Interviewer: The starting design is an antibody Fv against a bacterial addiction module toxin of the HicA family.

The target is: MSKPRSMTPRKLLRLLVGAGFVVQRQKGSHTILKHPESGRYVVVPMHPRDLPKGTLHDILKNAGLNKH

The starting design is: VH: QVQLVQSGAEVKKPGSSVKVSCKASGYTFAPSASSWVRQAPGQGLEYLGIIDLNGGETNYNEKFKGRVTITADKSTSTAYMELSSLRSEDTAVYYCAREIFIPGEKLGGLDVWGQGTMVTVSS VL: DVVMTQSPLSLPVTLGQPASISCRSSQSLLNEEGFTFFYWFQQRPGQSPRRLIYKVSNRDSGVPDRFSGSGSGTDFTLKISRVEAEDVGVYYCMQFQDDYATFGQGTKLEIK

Predicted complex (target, then binder):
């Protein structure tokens, strides 16, 4: 199993959009996305630097993008 | 609808510098990155580099490292590309392009392009 | 650097006939999540590039369905099922990994 990776919020948005998520709205410093087929919602905090590893892990899990 | 408006055409002498601006309009708050691409007359697209408008991180094409500087003013949603020590081979149209994530749109991956800025380098 | 190689570089086509453009990358473009950030652009004469296809096979809004993209790994194809006069221009493939893009050389499509 690889270690939890890090990435900027923008790189995560690219990954989520590439996985079929659609940006719904910006709320403060947060970007909200929905996957129209699965109905999943994810919230991405728009920090200027890499997301904390735990935050990134939780977003990917909520998006259904974590591999076993 | 997002538009990228670039500064006007420039004529420069060898050895000088040029700074091209690229202002986004039609959006106010979205994560984005500004890339710069050039095209010499009759030639293909050549990537210069990128700035992440959120964190300011840059990544440059090694061919231009040391001559190209990309900066941004987040408060005006404007990015800048400066190319120094100009040569006649730098004559090209310079494009900005952005990766922008806007509600309701399937954007990302250099999805919005500016109109281009012609830079002519001649003695 | 990821090198993108297009073929053909010049593509004269009779109106109404199909056209096919190949793009090969010097390394696999498959990311850890199983996605490929590979794109096709069209540049009509005198215009800025316009994105046609994102993530290998998805048409952008307003792109006619006669355009289709396919491929995986290192080999990618853009097809135009029936070429129209408005399709004249130069087509570029692009990869966009790690905040660094590289383009193919371009394929000039002309009506013969």
């Amino acid at each position: 199993m690889s270690k939890p990776r890090s990435m900027t919020p923008r790189k995560l948005l690219r990954l989520l959009v590439g996985a079929g998520f659609v940006v719904q709205r910006q709320k403060g410093s947060h970007t909200i996305l929905k996957h129209p087929e699965s109905g999943r919602y994810v919230v991405v905090p728009m920090h200027p630097r890499d997301l904390p590893k735990g935050t990134l892990h939780d977003i990917l899990k909520n998006a259904g993008l974590n591999k076993h | 609808q997002v538009q990228l408006v670039q500064s006007g055409a420039e004529v420069k002498k060898p050895g000088s510098s040029v700074k091209v601006s690229c202002k986004a309009s039609g959006y106010t708050f979205a994560p984005s990155a500004s890339s710069w691409v050039r095209q010499a007359p009759g030639q293909g697209l050549e990537y210069l580099g990128i700035i992440d408008l959120n964190g300011g991180e840059t990544n440059y094409n090694e061919k231009f490292k040391g001559r190209v500087t990309i900066t941004a003013d987040k408060s005006t949603s404007t990015a800048y590309m400066e190319l120094s020590s100009l040569r006649s081979e730098d004559t090209a149209v310079y494009y900005c392009a952005r990766e922008i994530f806007i509600p309701g749109e399937k954007l990302g991956g250099l999805d919005v392009w500016g109109q281009g800025t012609m830079v002519t380098v001649s003695s | 650097d990821v090198v993108m190689t297009q073929s053909p570089l010049s593509l004269p086509v009779t109106l109404g006939q199909p056209a096919s453009i190949s793009c090969r990358s010097s390394q696999s473009l498959l990311n850890e999540e199983g996605f490929t950030f590979f794109y096709w652009f069209q540049q009509r004469p005198g215009q800025s590039p316009r994105r046609l296809i994102y993530k290998v096979s998805n048409r952008d809004s307003g792109v006619p369905d006669r355009f289709s993209g396919s491929g995986s790994g290192t080999d990618f194809t853009l097809k135009i099922s029936r070429v129209e006069a408005e399709d004249v221009g130069v087509y570029y493939c692009m990869q966009f990994q790690d905040d660094y893009a590289t383009f193919g050389q371009g394929t000039k499509l002309e009506i013969k």

How does it sit?

Designer: Every structure and outcome here is a computed prediction, with no experimental test behind it. H: and L: mark the binder's heavy and light chains, target residues have no prefix, and numbering runs sequentially along each chain.

The acidic H:D52, H:E99 and L:D99 form salt bridges with a basic helical patch of R10, K11 and R14. H:F101 lies against R10, L13, R14 and V17, while H:G104 pairs its backbone with that of V23. CDR-L1 covers L15, G18 and A19 and reaches R5.

Interviewer: The first edit is E to Y at position L:33, where glutamate forms a salt bridge with R5 and touches L15. What happens?

Designer: Predicted binding is improved, and this design becomes the incumbent, the best so far and the base for further edits. Tyrosine gives up the salt bridge, keeps L15 and adds N66 and K67. Its neighbour L:E32 gains contacts with K67 and H68. The ring probably helps engage the target's C-terminal tail.

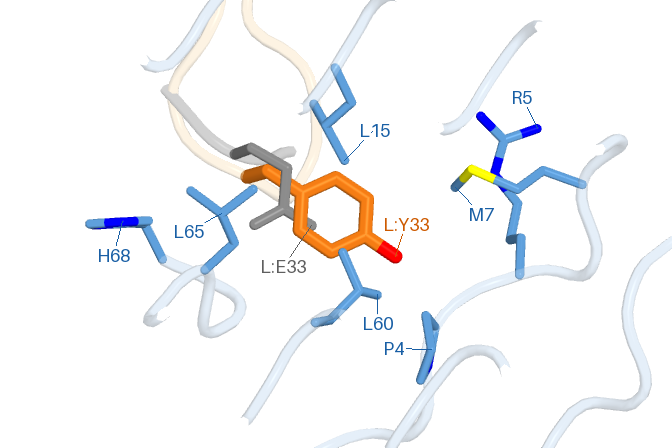
E to Y at position L:33 near R5, L15 and L65, with the old side chain gray, the new one orange and target residues blue. In every panel, a dashed line is a polar contact in that particular model; the text follows the consensus of the predictions, so the two can differ.

Interviewer: Next come L to G at position H:107 and F to L at position L:96. The old residues rest on V17 and R14, respectively.

Designer: The pair comes out ahead in the prediction, and both edits are kept. H:G107 only grazes V17, and L:L96 still meets R14. H:F101 now reaches V23, and H:E105 forms a backbone hydrogen bond with it. Less bulk may let CDR-H3 settle differently, though neither edit can take the credit alone.

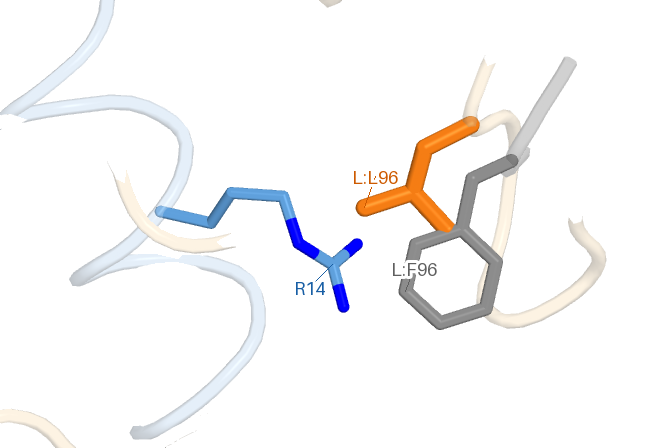
F to L at position L:96, beside R14.

Interviewer: What about Y to R at position L:33 with D to Y at position L:98? The incumbent's tyrosine contacts L15, L65, N66 and K67, while the aspartate only brushes K11 and R14.

Designer: The modelled interaction gets much weaker. Arginine keeps L15 and hydrogen-bonds to the L65 backbone, but loses the packing along the tail. L:Y98 finds no lasting partner. I suspect the missing ring at L:33, although the two effects are not separated.

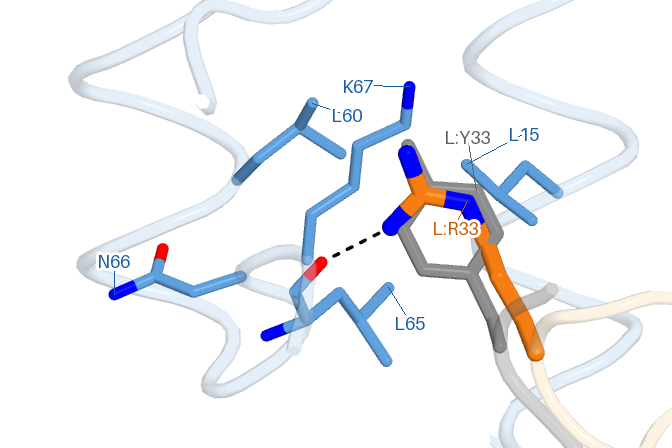
Y to R at position L:33, with L15, L65, N66 and K67.

Interviewer: Another design combines S to F at position H:32 with E to R at position L:32. The serine hardly reaches R10, and the glutamate lies against K67.

Designer: It is inferior by the score. Phenylalanine makes no more of R10 than serine does. Arginine touches H68 but sits close to R5, so repulsion between positive charges may contribute.

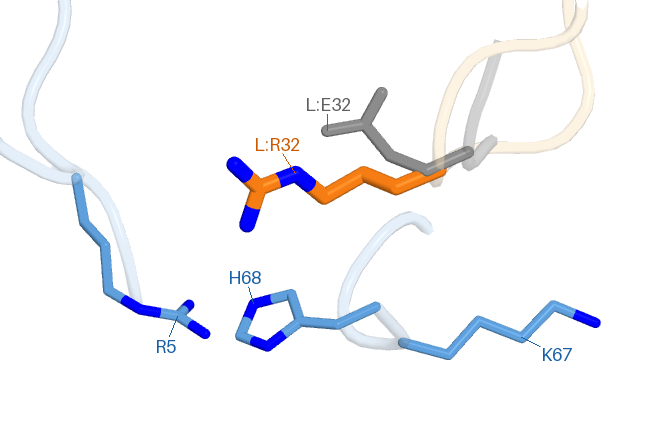
E to R at position L:32, among R5, K67 and H68.

Interviewer: In CDR-H2, H:D52 has a salt bridge with R10. How does D to P at position H:52 fare?

Designer: Predicted binding is sharply reduced. Proline scarcely meets R10, and H:F101 and H:E105 lose their hold on V23. Losing the charge pair is the likely cause, and proline may also strain the loop.

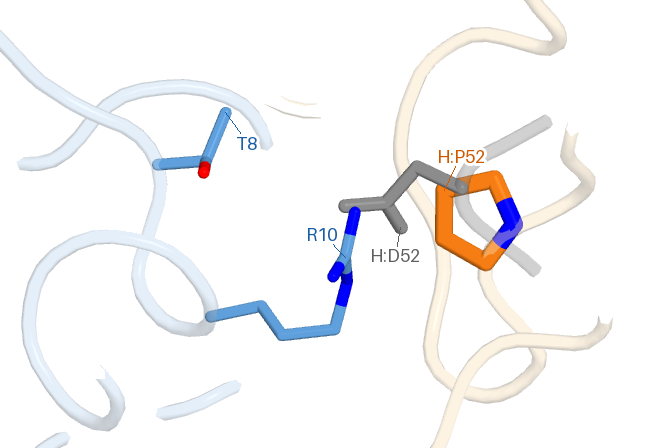
D to P at position H:52, near T8 and R10.

Interviewer: Now take F to D at position H:101 with D to Y at position L:99. The phenylalanine spans R10, L13, R14, V17 and V23, and its backbone bonds to Q26. The aspartate pairs with R10, K11 and R14.

Designer: This design falls far behind in the prediction. H:D101 has no stable contact, and L:Y99 merely leans on K11. The backbone bonds to V23 go too. Both a hydrophobic anchor and a central charge are removed, so I cannot divide the cost between them.

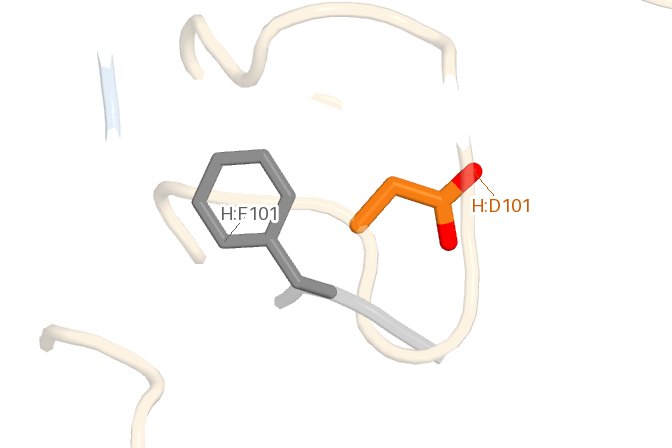
F to D at position H:101, with the old binder overlaid on the new pose and no target residue near enough to draw.

Interviewer: And E to S at position H:99? This CDR-H3 glutamate forms salt bridges with R10 and R14.

Designer: The modelled interaction gets weaker. Serine loses both bridges and only skims R14. The H:G108 backbone picks up a hydrogen bond to R14, but that apparently cannot replace a carboxylate serving both arginines.

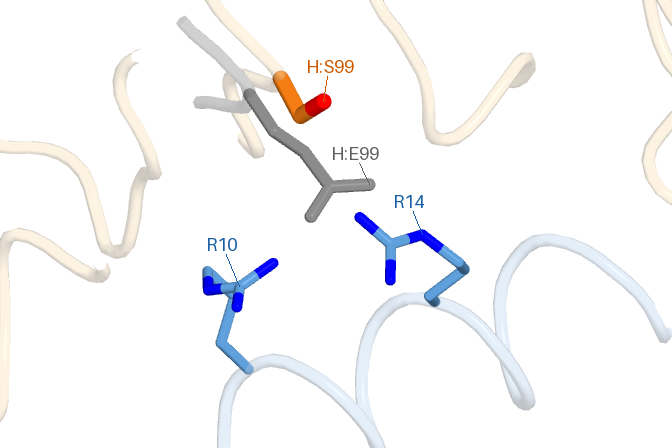
E to S at position H:99, with R10 and R14.

Interviewer: Y to E at position L:33 restores the starting residue, replacing the ring that lies on L15 and L65 through K67. What follows?

Designer: Against the incumbent, it is far inferior by the score. Glutamate retains only L15, and CDR-H3 loses contacts with V23. As a lone edit, it supports the idea that tyrosine's packing against the tail matters.

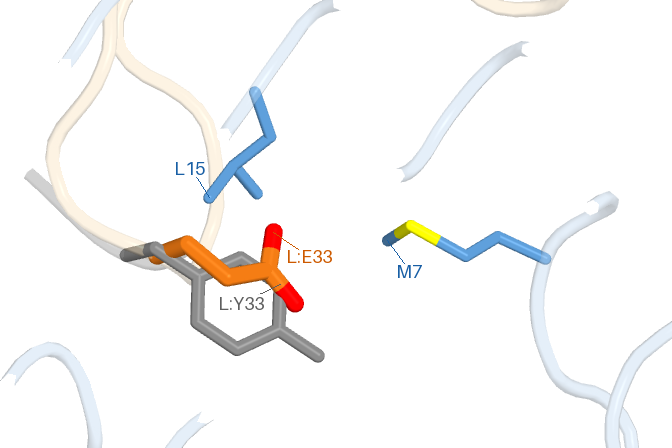
Y to E at position L:33 near M7 and L15, with the old binder overlaid on the new pose.

Interviewer: What does N to M at position H:54 do? In the incumbent, this CDR-H2 asparagine just brushes P48.

Designer: Predicted binding is essentially unchanged, so the incumbent stays. Methionine settles against M46, but that nonpolar contact seems to offer little net gain here.

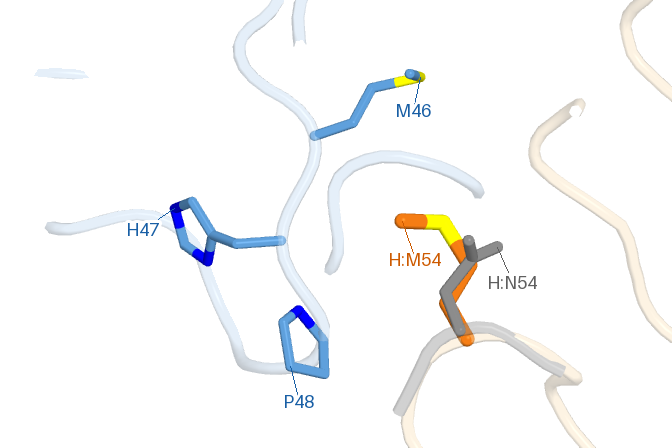
N to M at position H:54, beside M46, H47 and P48.

Interviewer: Consider Y to V at position L:33, again replacing the residue that touches L15 and the tail.

Designer: The modelled interaction becomes far weaker. Valine keeps L15 but misses L65, N66 and K67. Being hydrophobic is apparently not enough, and the position seems to need tyrosine's reach and broad face.

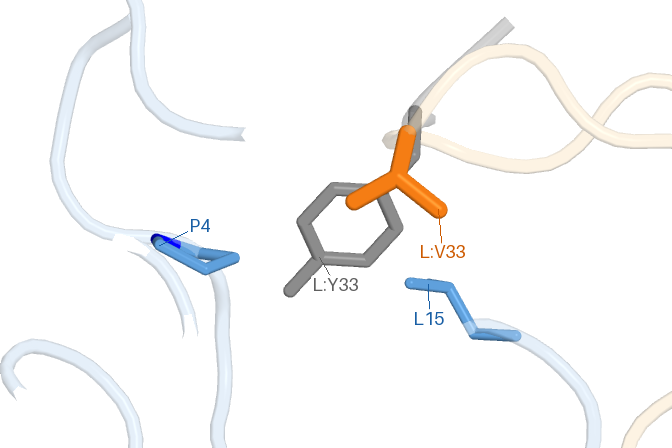
Y to V at position L:33 near P4 and L15, with the old binder overlaid on the new pose.

Interviewer: How about E to A at position H:99, the partner of R10 and R14?

Designer: It comes out far behind in the prediction. No reliable bound arrangement emerges, so I cannot describe new contacts. Alanine and serine both remove the charge, which probably explains the direction, but the contacts cannot say why alanine costs more.

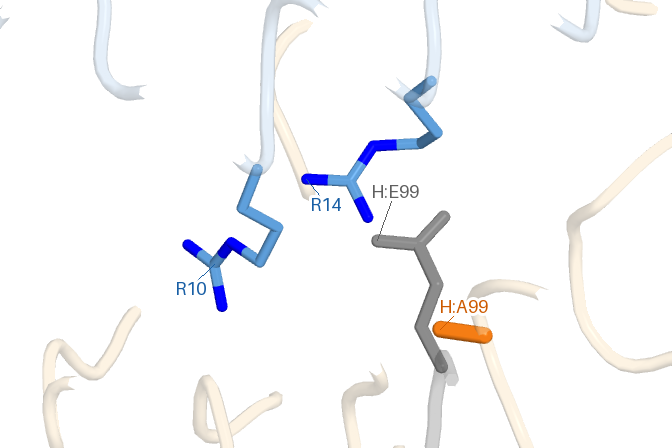
E to A at position H:99, with R10 and R14.

Interviewer: Next is E to D at position H:57 with G to L at position H:107. The glutamate sits near the similarly charged D50, and the glycine grazes V17.

Designer: Predicted binding is reduced. Aspartate avoids D50 but has no steady partner, and leucine adds no real packing on V17. H:F101 and H:E105 lose V23, and L:F37 loses G18. Those contacts first appear in the design that introduces H:G107, which suggests the loop prefers glycine, though neither design isolates it.

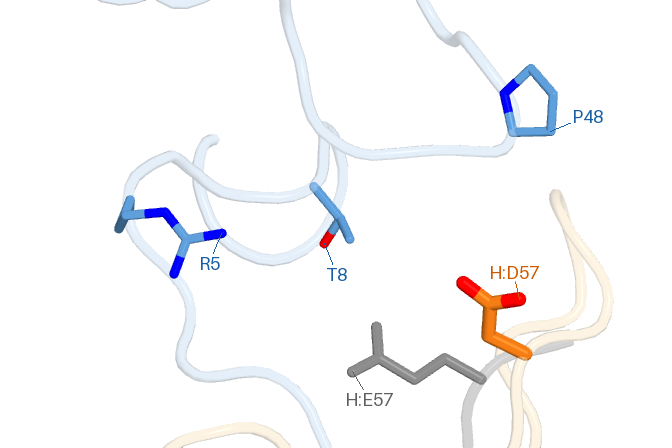
E to D at position H:57, with R5, T8 and P48.

Interviewer: The neighbouring H:G108 also makes only glancing contact with V17. What comes of G to P at position H:108?

Designer: That design is superior by the score and becomes the incumbent. Proline nestles against R14 and V17. H:P31 gains Q26, and H:E105 trades its backbone bond with V23 for packing. The proline ring probably supplies nonpolar surface against the helix and may stiffen CDR-H3.

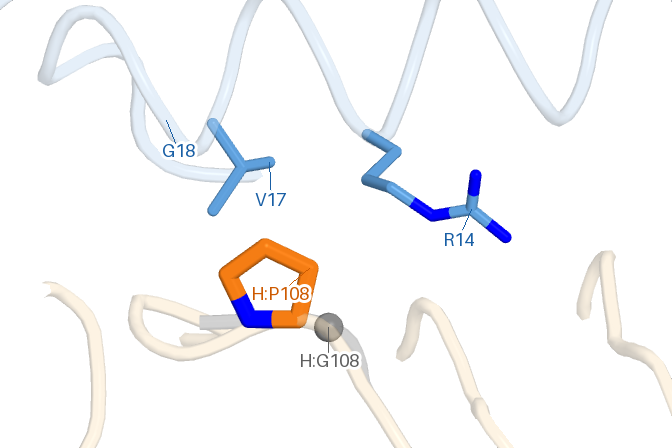
G to P at position H:108, near R14, V17 and G18.

Interviewer: With H:E105 now resting on V23, what about E to A at position H:105?

Designer: The two designs are about level in the prediction, and the edit is not kept. Alanine still touches V23, so that contact seems not to need an acid. Elsewhere, L:E32 loses a salt bridge with R5 at no evident cost.

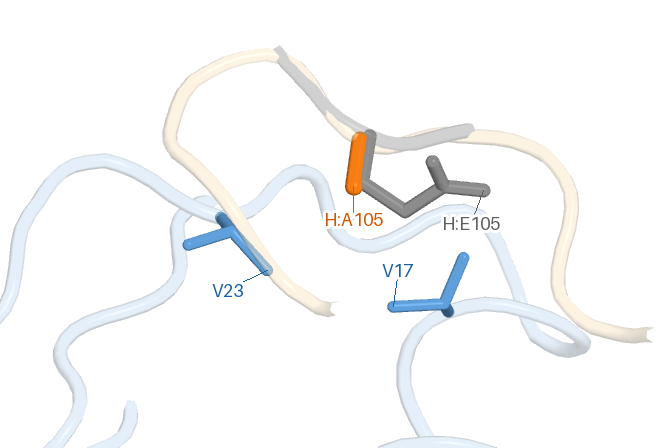
E to A at position H:105, with V17 and V23.

Interviewer: And F to V at position H:29, a CDR-H1 residue that hardly reaches Q26?

Designer: The modelled interaction stays about as strong, and the incumbent stands. Valine has no consistent target contact, but there is presumably little to lose here.

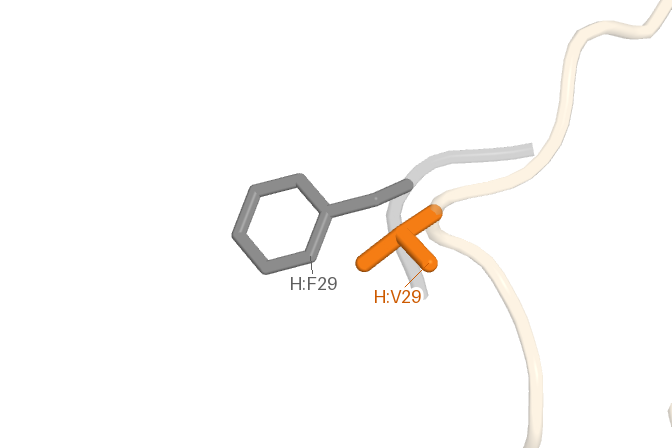
F to V at position H:29, with no target residue near enough to draw.

Interviewer: L:F38 has no lasting contact with the target. How does F to L at position L:38 compare?

Designer: Predicted binding is about unchanged, so phenylalanine remains. Leucine also stays clear of the target, which likely explains the tolerance. The bridge between L:E32 and R5 drops out here too.

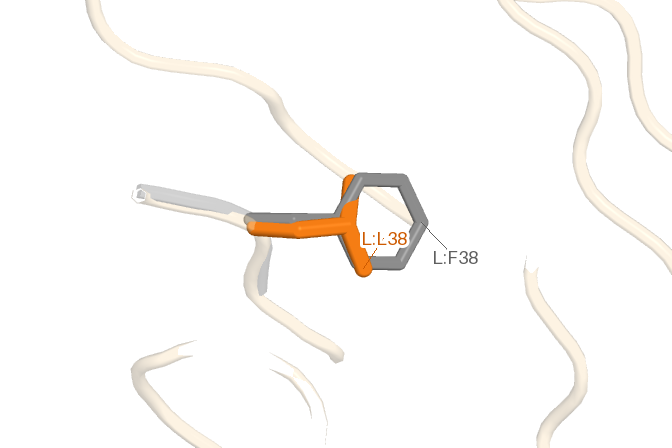
F to L at position L:38, with no target residue within drawing range.

Interviewer: Take N to L at position L:31 with Y to Q at position L:33. The asparagine skims L15. The tyrosine covers L15 and L65 through K67, and its backbone bonds to H68.

Designer: Predicted binding is greatly reduced. Leucine meets K11 and L:D98 gains a salt bridge with it, but glutamine holds only L15, and H:F101 loses V17 and V23. This fits the other replacements of the tyrosine, although the L:31 edit may contribute.

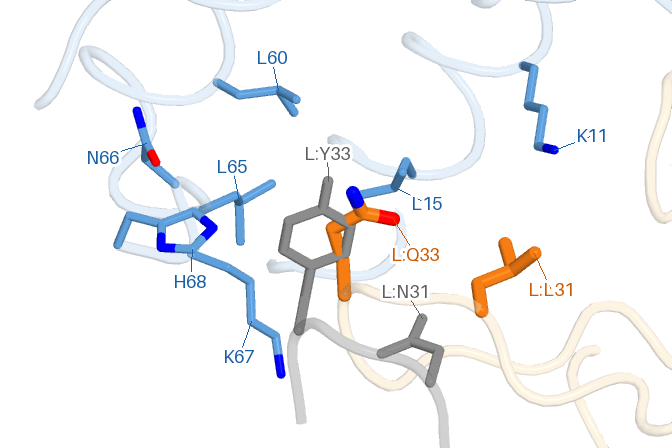
Y to Q at position L:33 and N to L at position L:31, with K11, L15 and L65 through H68.

Interviewer: Which design is best overall?

Designer: The one carrying E to Y at position L:33, L to G at position H:107, F to L at position L:96 and G to P at position H:108. It comes out far ahead of the start in the prediction, with moderate confidence in its modelled interface.

Its sequence is: VH: QVQLVQSGAEVKKPGSSVKVSCKASGYTFAPSASSWVRQAPGQGLEYLGIIDLNGGETNYNEKFKGRVTITADKSTSTAYMELSSLRSEDTAVYYCAREIFIPGEKGPGLDVWGQGTMVTVSS VL: DVVMTQSPLSLPVTLGQPASISCRSSQSLLNEYGFTFFYWFQQRPGQSPRRLIYKVSNRDSGVPDRFSGSGSGTDFTLKISRVEAEDVGVYYCMQLQDDYATFGQGTKLEIK

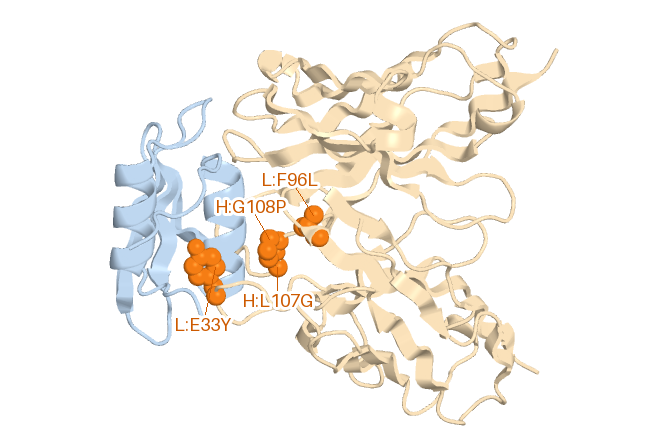
The whole final complex, with the target pale blue, the binder pale orange and side chains that differ from the start as orange spheres.

Interviewer: So what does this target want from a binder?

Designer: The predictions favor acidic side chains facing R10, K11 and R14. Single edits support H:D52 and H:E99. L:D99 and the aromatic H:F101 also look central, though they are only changed together.

Around those charges, the predictions favor close packing: tyrosine at L:33 across L15 and the tail, and proline at H:108 against R14 and V17. The smaller H:G107 and L:L96 are favored as a pair, with CDR-H3 lying along V23. Positions H:29, H:54, H:105 and L:38 tolerate the replacements tried without gaining from them.

They argue against removing the acids that face the basic helix, swapping the L:33 ring for a nonaromatic side chain and, less certainly, placing a positive charge beside R5.